Student: The target is the ribonuclease P protein component from Blochmannia.

Target sequence: MNRKFLPKRARLLNLNEFIFVFQKPERVKTTGITLFSRSNRLGYPRIGLAISKKYVKYAHERNRIKRHIRETFRTCQHNLLAKDFVLTIRSKEIIYYKNKTLIQELEKLWYHHLC

Starting nanobody, numbered sequentially: EVQLVESGGGLVQPGGSLRLSCAASGFTISSYDMSWVRQAPGKGLEWIGRISSSGGTDYNPSLESLVTISRDNSKNTLYLQMNSLRAEDTATYYCARMVLEDDYGIVDVDIYWGQGTTVTVSS

Predicted starting complex, target first:
């Protein structure tokens, strides 16, 4: 297993799993990012993304953002509540964040959900 | 340009019925999974149901007896039929195109939303 990537158990993999979160979500926001979450019965956290191509148009910008989301989640996942998370981006502002700022904003979201 | 335009909202009495429409342009609706989603004032999003590209439907279990999703491929239009409406069904109703992308070891759903149409259920 590639240590850079999340294992499949930590990922939302199909549309029904995303819909589960959207049916009755809790929300935490930071500038340009909304983190939807819903308690699961698995005992560990899972993550999926909804990065709008309307706001983050270029693939290289989406890929940069996805990399930082994955890495910050992976680093803290053993301390997160057992919830399914969907991280959404519906703002162009996020594109202009330097990597350090982007990581800081993501960490605020994860720290809200620590055990 | 991908566009979704909902219509058919309005004021309806409790127990009444209403059919919402979603006119799509810039893509063929039968090539995608399409969903209806609603948001009550001050509340979060609630998924209502979807119709797959193959025509199969899937509904939120709490709404399954009250709603029907259909489409007319010749008009590139998605429909939501709602029956036995209650005050708690007051919401803005959106249609959405949802596409999964699996890259970089994490799944992303690309969602296009319409502008919404408002349904008010009130006596």
């Amino acid at each position: 297993m590639n240590r850079k990537f999340l294992p499949k158990r930590a990922r939302l993999l199909n549309l029904n799993e995303f819909i589960f979160v959207f049916q009755k979500p809790e929300r935490v926001k930071t500038t340009g990012i909304t983190l939807f979450s819903r308690s699961n019965r698995l005992g560990y956290p899972r993550i999926g993304l909804a990065i709008s191509k309307k706001y983050v148009k270029y693939a290289h910008e989406r890929n940069r953002i996805k990399r930082h989301i994955r890495e910050t989640f992976r680093t803290c996942q053993h301390n997160l509540l057992a919830k399914d998370f969907v991280l959404t981006i519906r703002s162009k502002e996020i594109i202009y964040y330097k990597n350090k700022t982007l990581i800081q904003e993501l960490e605020k979201l994860w720290y809200h959900h620590l055990c | 340009e991908v566009q979704l335009v909902e219509s058919g909202g309005g004021l309806v009495q409790p127990g009444g019925s209403l059919r919402l429409s979603c006119a799509a342009s810039g893509f063929t609706i039968s090539s995608y999974d399409m969903s209806w989603v609603r948001q009550a004032p001050g509340k979060g999003l609630e998924w209502i149901g979807r119709i797959s590209s193959s025509g199969g439907t899937d509904y939120n279990p709490s709404l399954e007896s009250l709603v029907t999703i259909s489409r007319d491929n010749s008009k590139n239009t998605l429909y939501l039929q709602m029956n036995s409406l209650r005050a708690e069904d007051t919401a803005t109703y959106y249609c959405a195109r949802m596409v999964l992308e699996d890259d970089y070891g994490i799944v992303d759903v690309d969602i296009y939303w319409g502008q919404g149409t408002t349904v008010t259920v009130s006596s």

Tutor: All structures and binding outcomes here are computed predictions, not laboratory measurements.

Student: What happens if the binder takes G to W at position 105 and V to L at position 109?

Tutor: The mutant scores far below the parent sequence, meaning the best design so far. In the binder's CDR3 loop, G105 only grazes target F5, L6 and R11, while V109 rests against target F18 and A50. The mutant has no reliable binding pose. Tryptophan may be too bulky, but neither swap is tested alone.

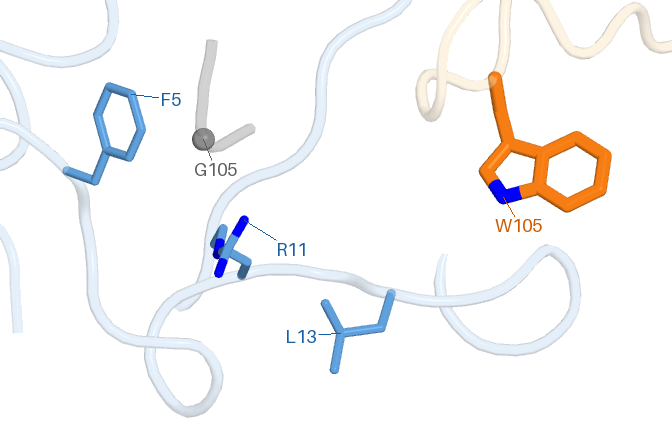
G to W at position 105, overlaid on the parent's pose near target F5, R11 and L13, with the old side chain gray, the new orange and the target blue. In every panel, a dashed line is a polar contact in that particular model; some don't hold up in repeat predictions, and the text doesn't count them.

Student: What about L to Y at position 100, Y to D at position 104 and V to L at position 109?

Tutor: It is predicted to bind worse. In the parent sequence, L100 touches target N14, L15 and F18, and Y104 meets target N63 and makes a backbone hydrogen bond to target R70. The mutant's placement is uncertain, so the responsible swap is unclear.

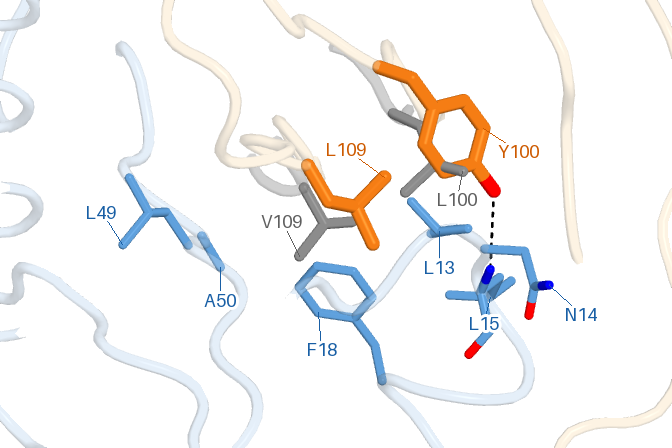
V to L at position 109 and L to Y at position 100, near target L15, F18 and A50.

Student: And D to P at position 102 alone?

Tutor: That scores far below the parent sequence. Binder D102 forms a salt bridge with target R11. Proline removes the charge and restricts the backbone, and either could explain why no convincing pose emerges.

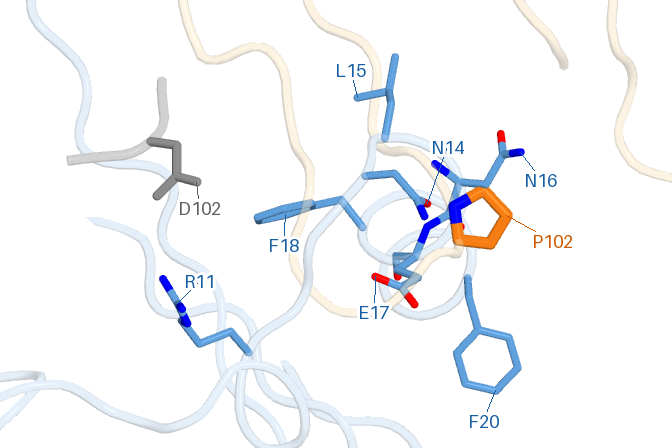
D to P at position 102, overlaid on the parent's pose, with target R11 and N14.

Student: How does I to Y at position 111 fare?

Tutor: Predicted binding is worse. Binder I111 lies against target F22, and a larger ring with a polar tip may fit poorly there, though the new contacts are too uncertain to read.

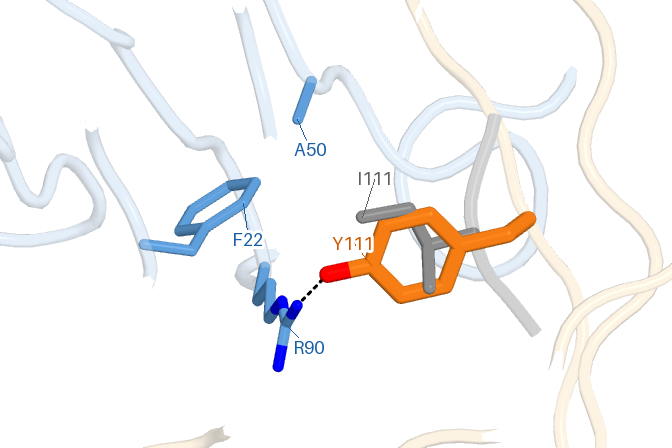
I to Y at position 111, near target F22, A50 and R90.

Student: Suppose we combine M to D at position 98, Y to R at position 104 and V to L at position 107?

Tutor: This mutant scores below the parent sequence. D98 adds a hydrogen bond to target L15's backbone, but R104 loses target N63. L107 keeps target L13 while giving up valine's contacts with target L12 and F18 and its backbone bond to target L49. The pose shifts, and binder D108 loses its bond to target I51. Together, the swaps seem to unseat the loop.

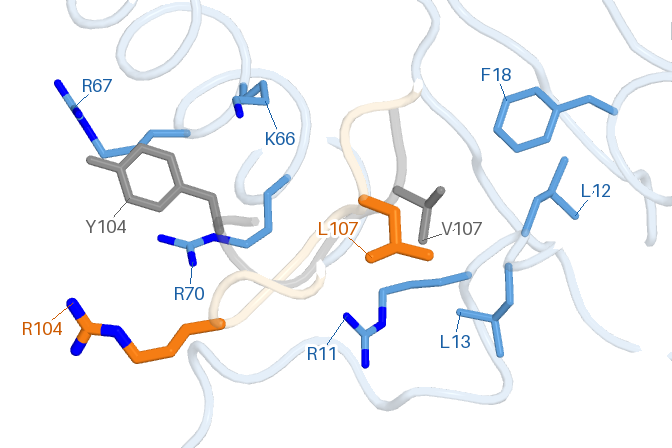
V to L at position 107 and Y to R at position 104, near target L13, F18 and R70.

Student: What of G to Q at position 105, V to Y at position 109 and I to L at position 111?

Tutor: It is predicted to bind far worse, with no dependable pose. Larger residues might crowd target R11 or F18, and the contact with target F22 may change too, but these effects can't be separated.

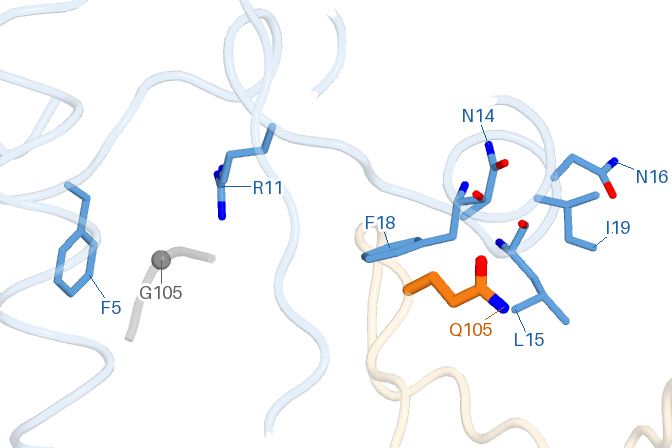
G to Q at position 105, overlaid on the parent's pose, with target F5 and R11.

Student: Does G to S at position 56 matter?

Tutor: It scores about level with the parent sequence, which stays. Neither residue at this CDR2 position makes steady contact with the target.

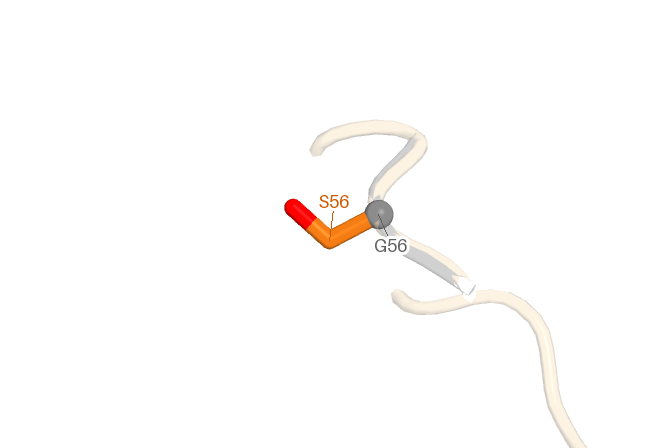
G to S at position 56, with the old binder overlaid on the new pose and no target residue nearby.

Student: How about L to A at position 100, Y to G at position 104 and V to Y at position 107?

Tutor: That is predicted to bind worse. A100 loses leucine's contacts, and G104 merely brushes target F5 and R70. Y107 keeps target L13 and the backbone bond to target L49, but loses target L12 and F18. Gains elsewhere, including framework contacts with target I19, apparently don't compensate.

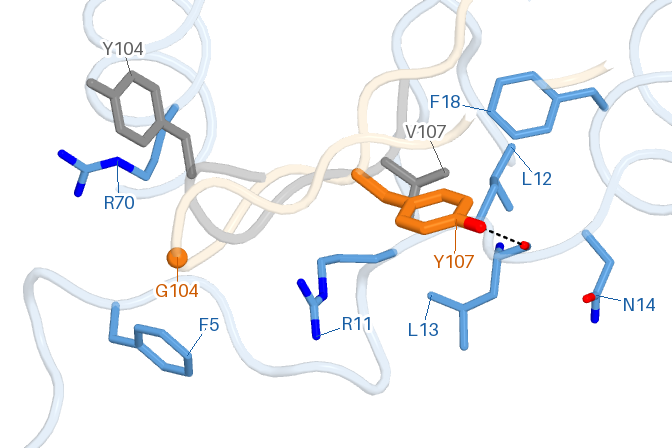
V to Y at position 107 and Y to G at position 104, near target F5, L13 and R70.

Student: And E to D at position 101 with G to W at position 105?

Tutor: The pair scores far below the parent sequence and can't be placed reliably. Shortening E101 could strain its salt bridge with target K53. Tryptophan at 105 is again suspect, though again it has company.

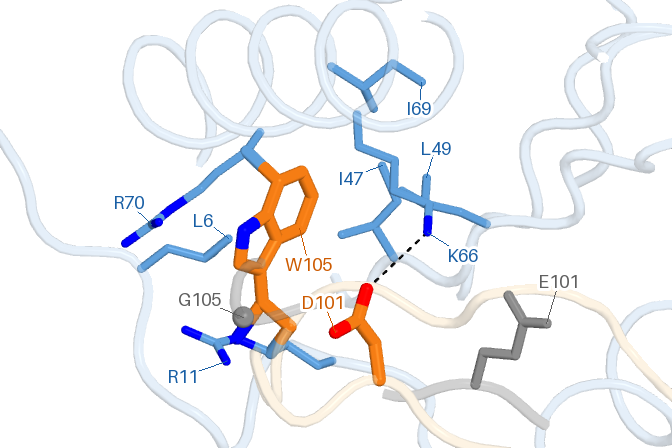
G to W at position 105 and E to D at position 101, with target R11, K66 and R70.

Student: What does V to Q at position 109 do?

Tutor: It makes predicted binding far worse. V109 sits against target F18 and A50 while its backbone pairs with target L49. No trustworthy pose remains, suggesting that a polar amide suits this greasy patch poorly.

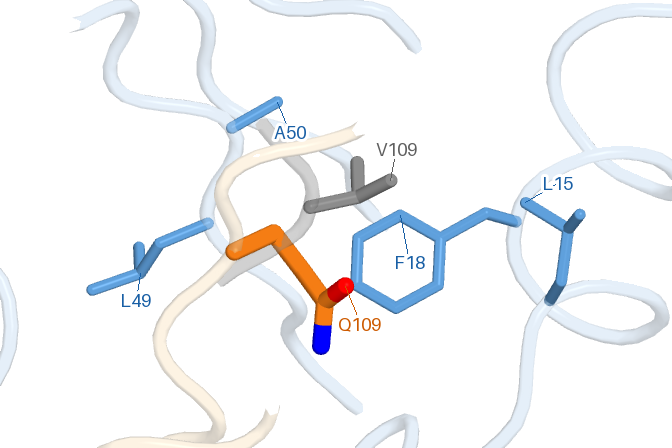
V to Q at position 109, near target F18, L49 and A50.

Student: What about L to Y at position 100, D to N at position 108 and V to L at position 109?

Tutor: This mutant scores above the parent sequence and replaces it. Y100 touches target N14 and hydrogen-bonds to target L15's backbone. N108 gives up the salt bridge with target K66 but keeps its packing and its bond to target I51's backbone. L109 trades target A50 for L15, retaining target F18 and L49. Elsewhere, binder E101 gains a salt bridge with target R62, while D102 loses its bridge with target R11. Leucine may fill the hydrophobic patch better, but no single swap can take the credit.

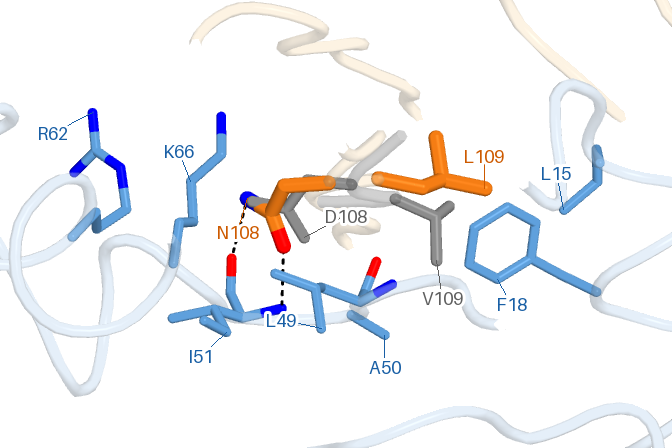
D to N at position 108 and V to L at position 109, near target F18, I51 and K66.

Student: From that parent sequence, what does Y to D at position 100 do?

Tutor: It is predicted to bind far worse, and its pose is unresolved. The ring against target N14 is gone, and a charge beside hydrophobic target L15 may be costly.

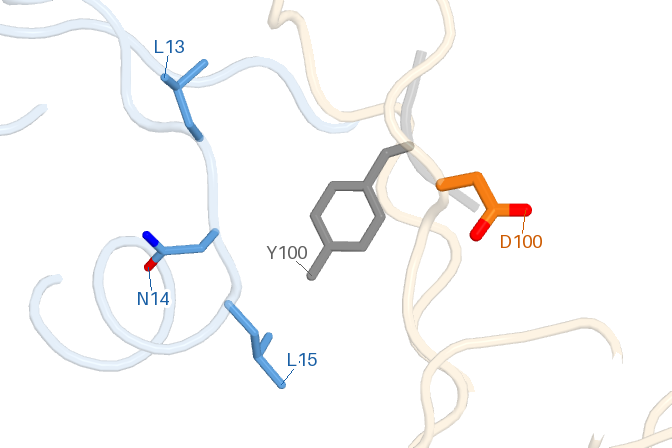
Y to D at position 100, near target L13, N14 and L15.

Student: And D to E at position 33 with Y to A at position 100?

Tutor: That is predicted to bind better, so both swaps carry forward. Position 33, in CDR1, has no steady target contact before or after. A100 drops tyrosine's contacts, while binder L109 picks up target N14. The contacts don't really explain the gain, but the ring looks dispensable, so aspartate's problem is more likely its charge.

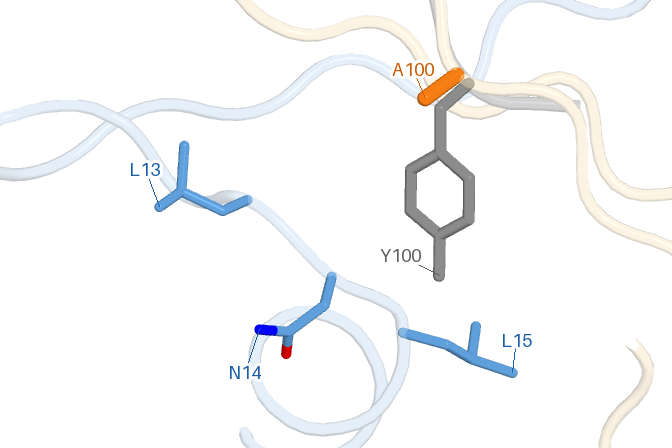
Y to A at position 100, near target L13, N14 and L15.

Student: What comes of G to W at position 105, V to Y at position 107 and N to W at position 108?

Tutor: The mutant scores far below the parent sequence. In the parent, G105 now makes a backbone hydrogen bond to target R11, V107 pairs with target L49, and N108 nestles among target L49, I51 and K66. The aromatics may overcrowd this stretch, though there is no firm pose to check.

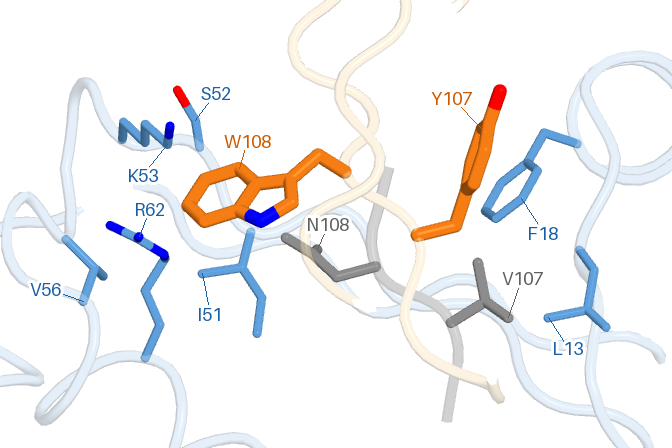
N to W at position 108 and V to Y at position 107, near target L13, F18 and I51.

Student: How about D to I at position 103, G to L at position 105 and N to S at position 108?

Tutor: Predicted binding is far worse, without a settled pose. The original residues hydrogen-bond to target K66, R11 and I51, respectively, so several supports for the loop may be disturbed at once.

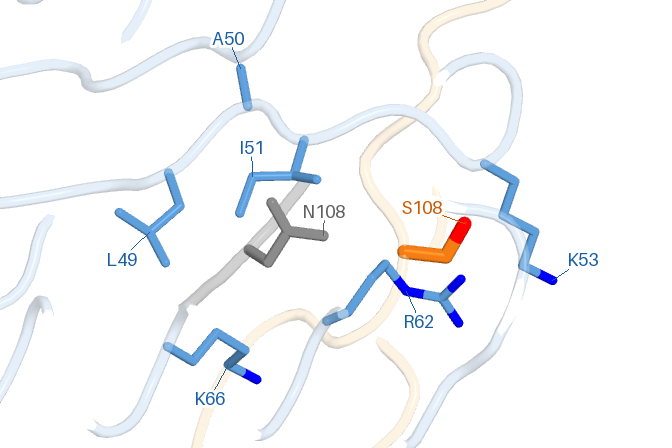
N to S at position 108, overlaid on the parent's pose near target L49, I51 and K66.

Student: And N to D at position 108 with L to N at position 109?

Tutor: It scores far below the parent sequence, and its placement is unreliable. Aspartate at 108 is accommodated in the starting design, so suspicion falls on polar asparagine replacing leucine against target F18, echoing the glutamine mutant.

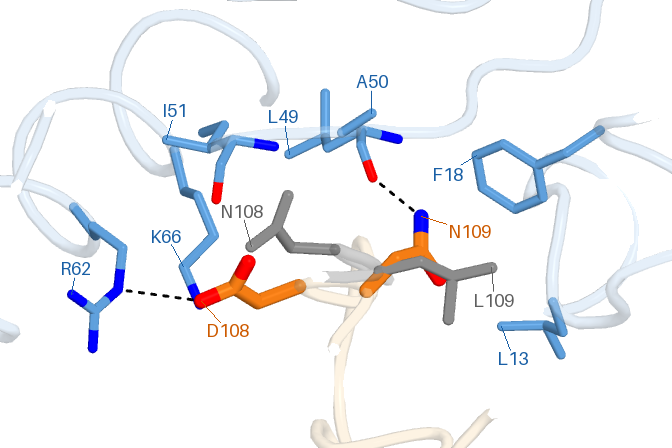
L to N at position 109 and N to D at position 108, near target F18, L49 and K66.

Student: What about E to D at position 101, Y to G at position 104 and V to Y at position 107?

Tutor: This one is predicted to bind far worse. D101 forms a salt bridge with target K66 instead of R62, G104 loses target N63 and the bond to target R70, and binder N108 slips off target K66. Y107 adds contacts with target L12 and F18, apparently too little to offset those losses.

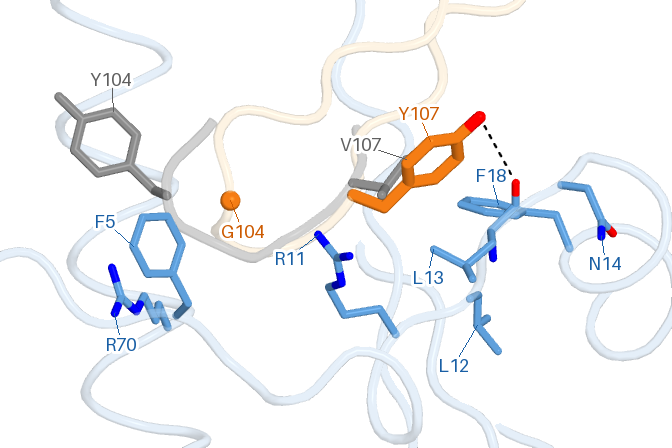
V to Y at position 107 and Y to G at position 104, near target L12, F18 and R70.

Student: What does M to V at position 98 do?

Tutor: It scores far above the parent sequence and is kept. Both residues touch target L15, so the contacts alone don't explain the gain. Compact, branched valine may hold the base of CDR3 more steadily than flexible methionine.

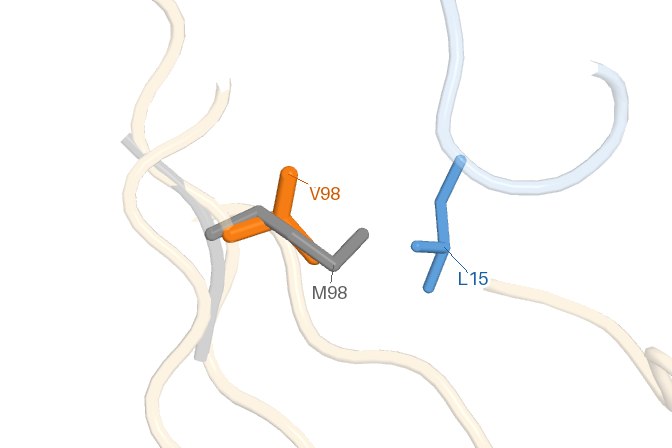
M to V at position 98, beside target L15.

Student: Which design comes out best overall?

Tutor: That mutant, which is predicted to bind far better than the start. It carries D to E at position 33, M to V at position 98, L to A at position 100, D to N at position 108 and V to L at position 109.

Final sequence: EVQLVESGGGLVQPGGSLRLSCAASGFTISSYEMSWVRQAPGKGLEWIGRISSSGGTDYNPSLESLVTISRDNSKNTLYLQMNSLRAEDTATYYCARVVAEDDYGIVNLDIYWGQGTTVTVSS

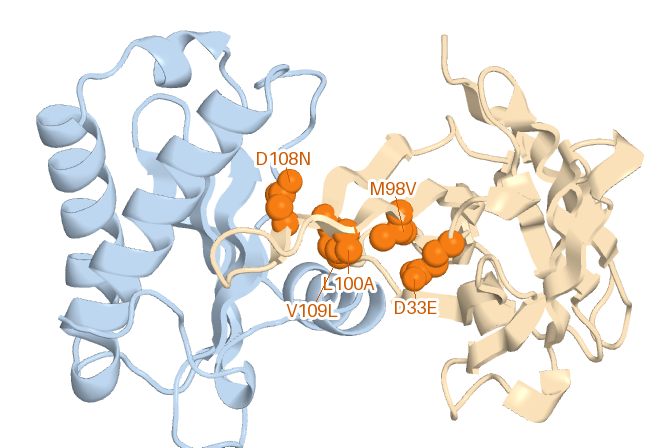
The final complex, with the target pale blue, the binder pale orange and the changed side chains as orange spheres.

Student: So what does this target want from a binder?

Tutor: The predictions favor a CDR3 that pairs its backbone with target L49 through positions 107 and 109, surrounded by aliphatic side chains. Binder I106 meets target I47 and L49, V107 meets target L13, L109 meets target F18, and V98 and I111 meet target L15. Framework V37, L45, W47 and W113 cover target I19.

Around that core, they favor acidic E101 and D102 facing target R62 and R11, Y104 against target N63 and R67, and N108 bonding to target I51's backbone. Alanine suffices at 100.

They disfavor polar amides at 109, aspartate at 100, proline at 102 and tyrosine at 111. Every mutant replacing Y104, G105 or V107 also scores lower, so keeping those is prudent, although none is swapped alone.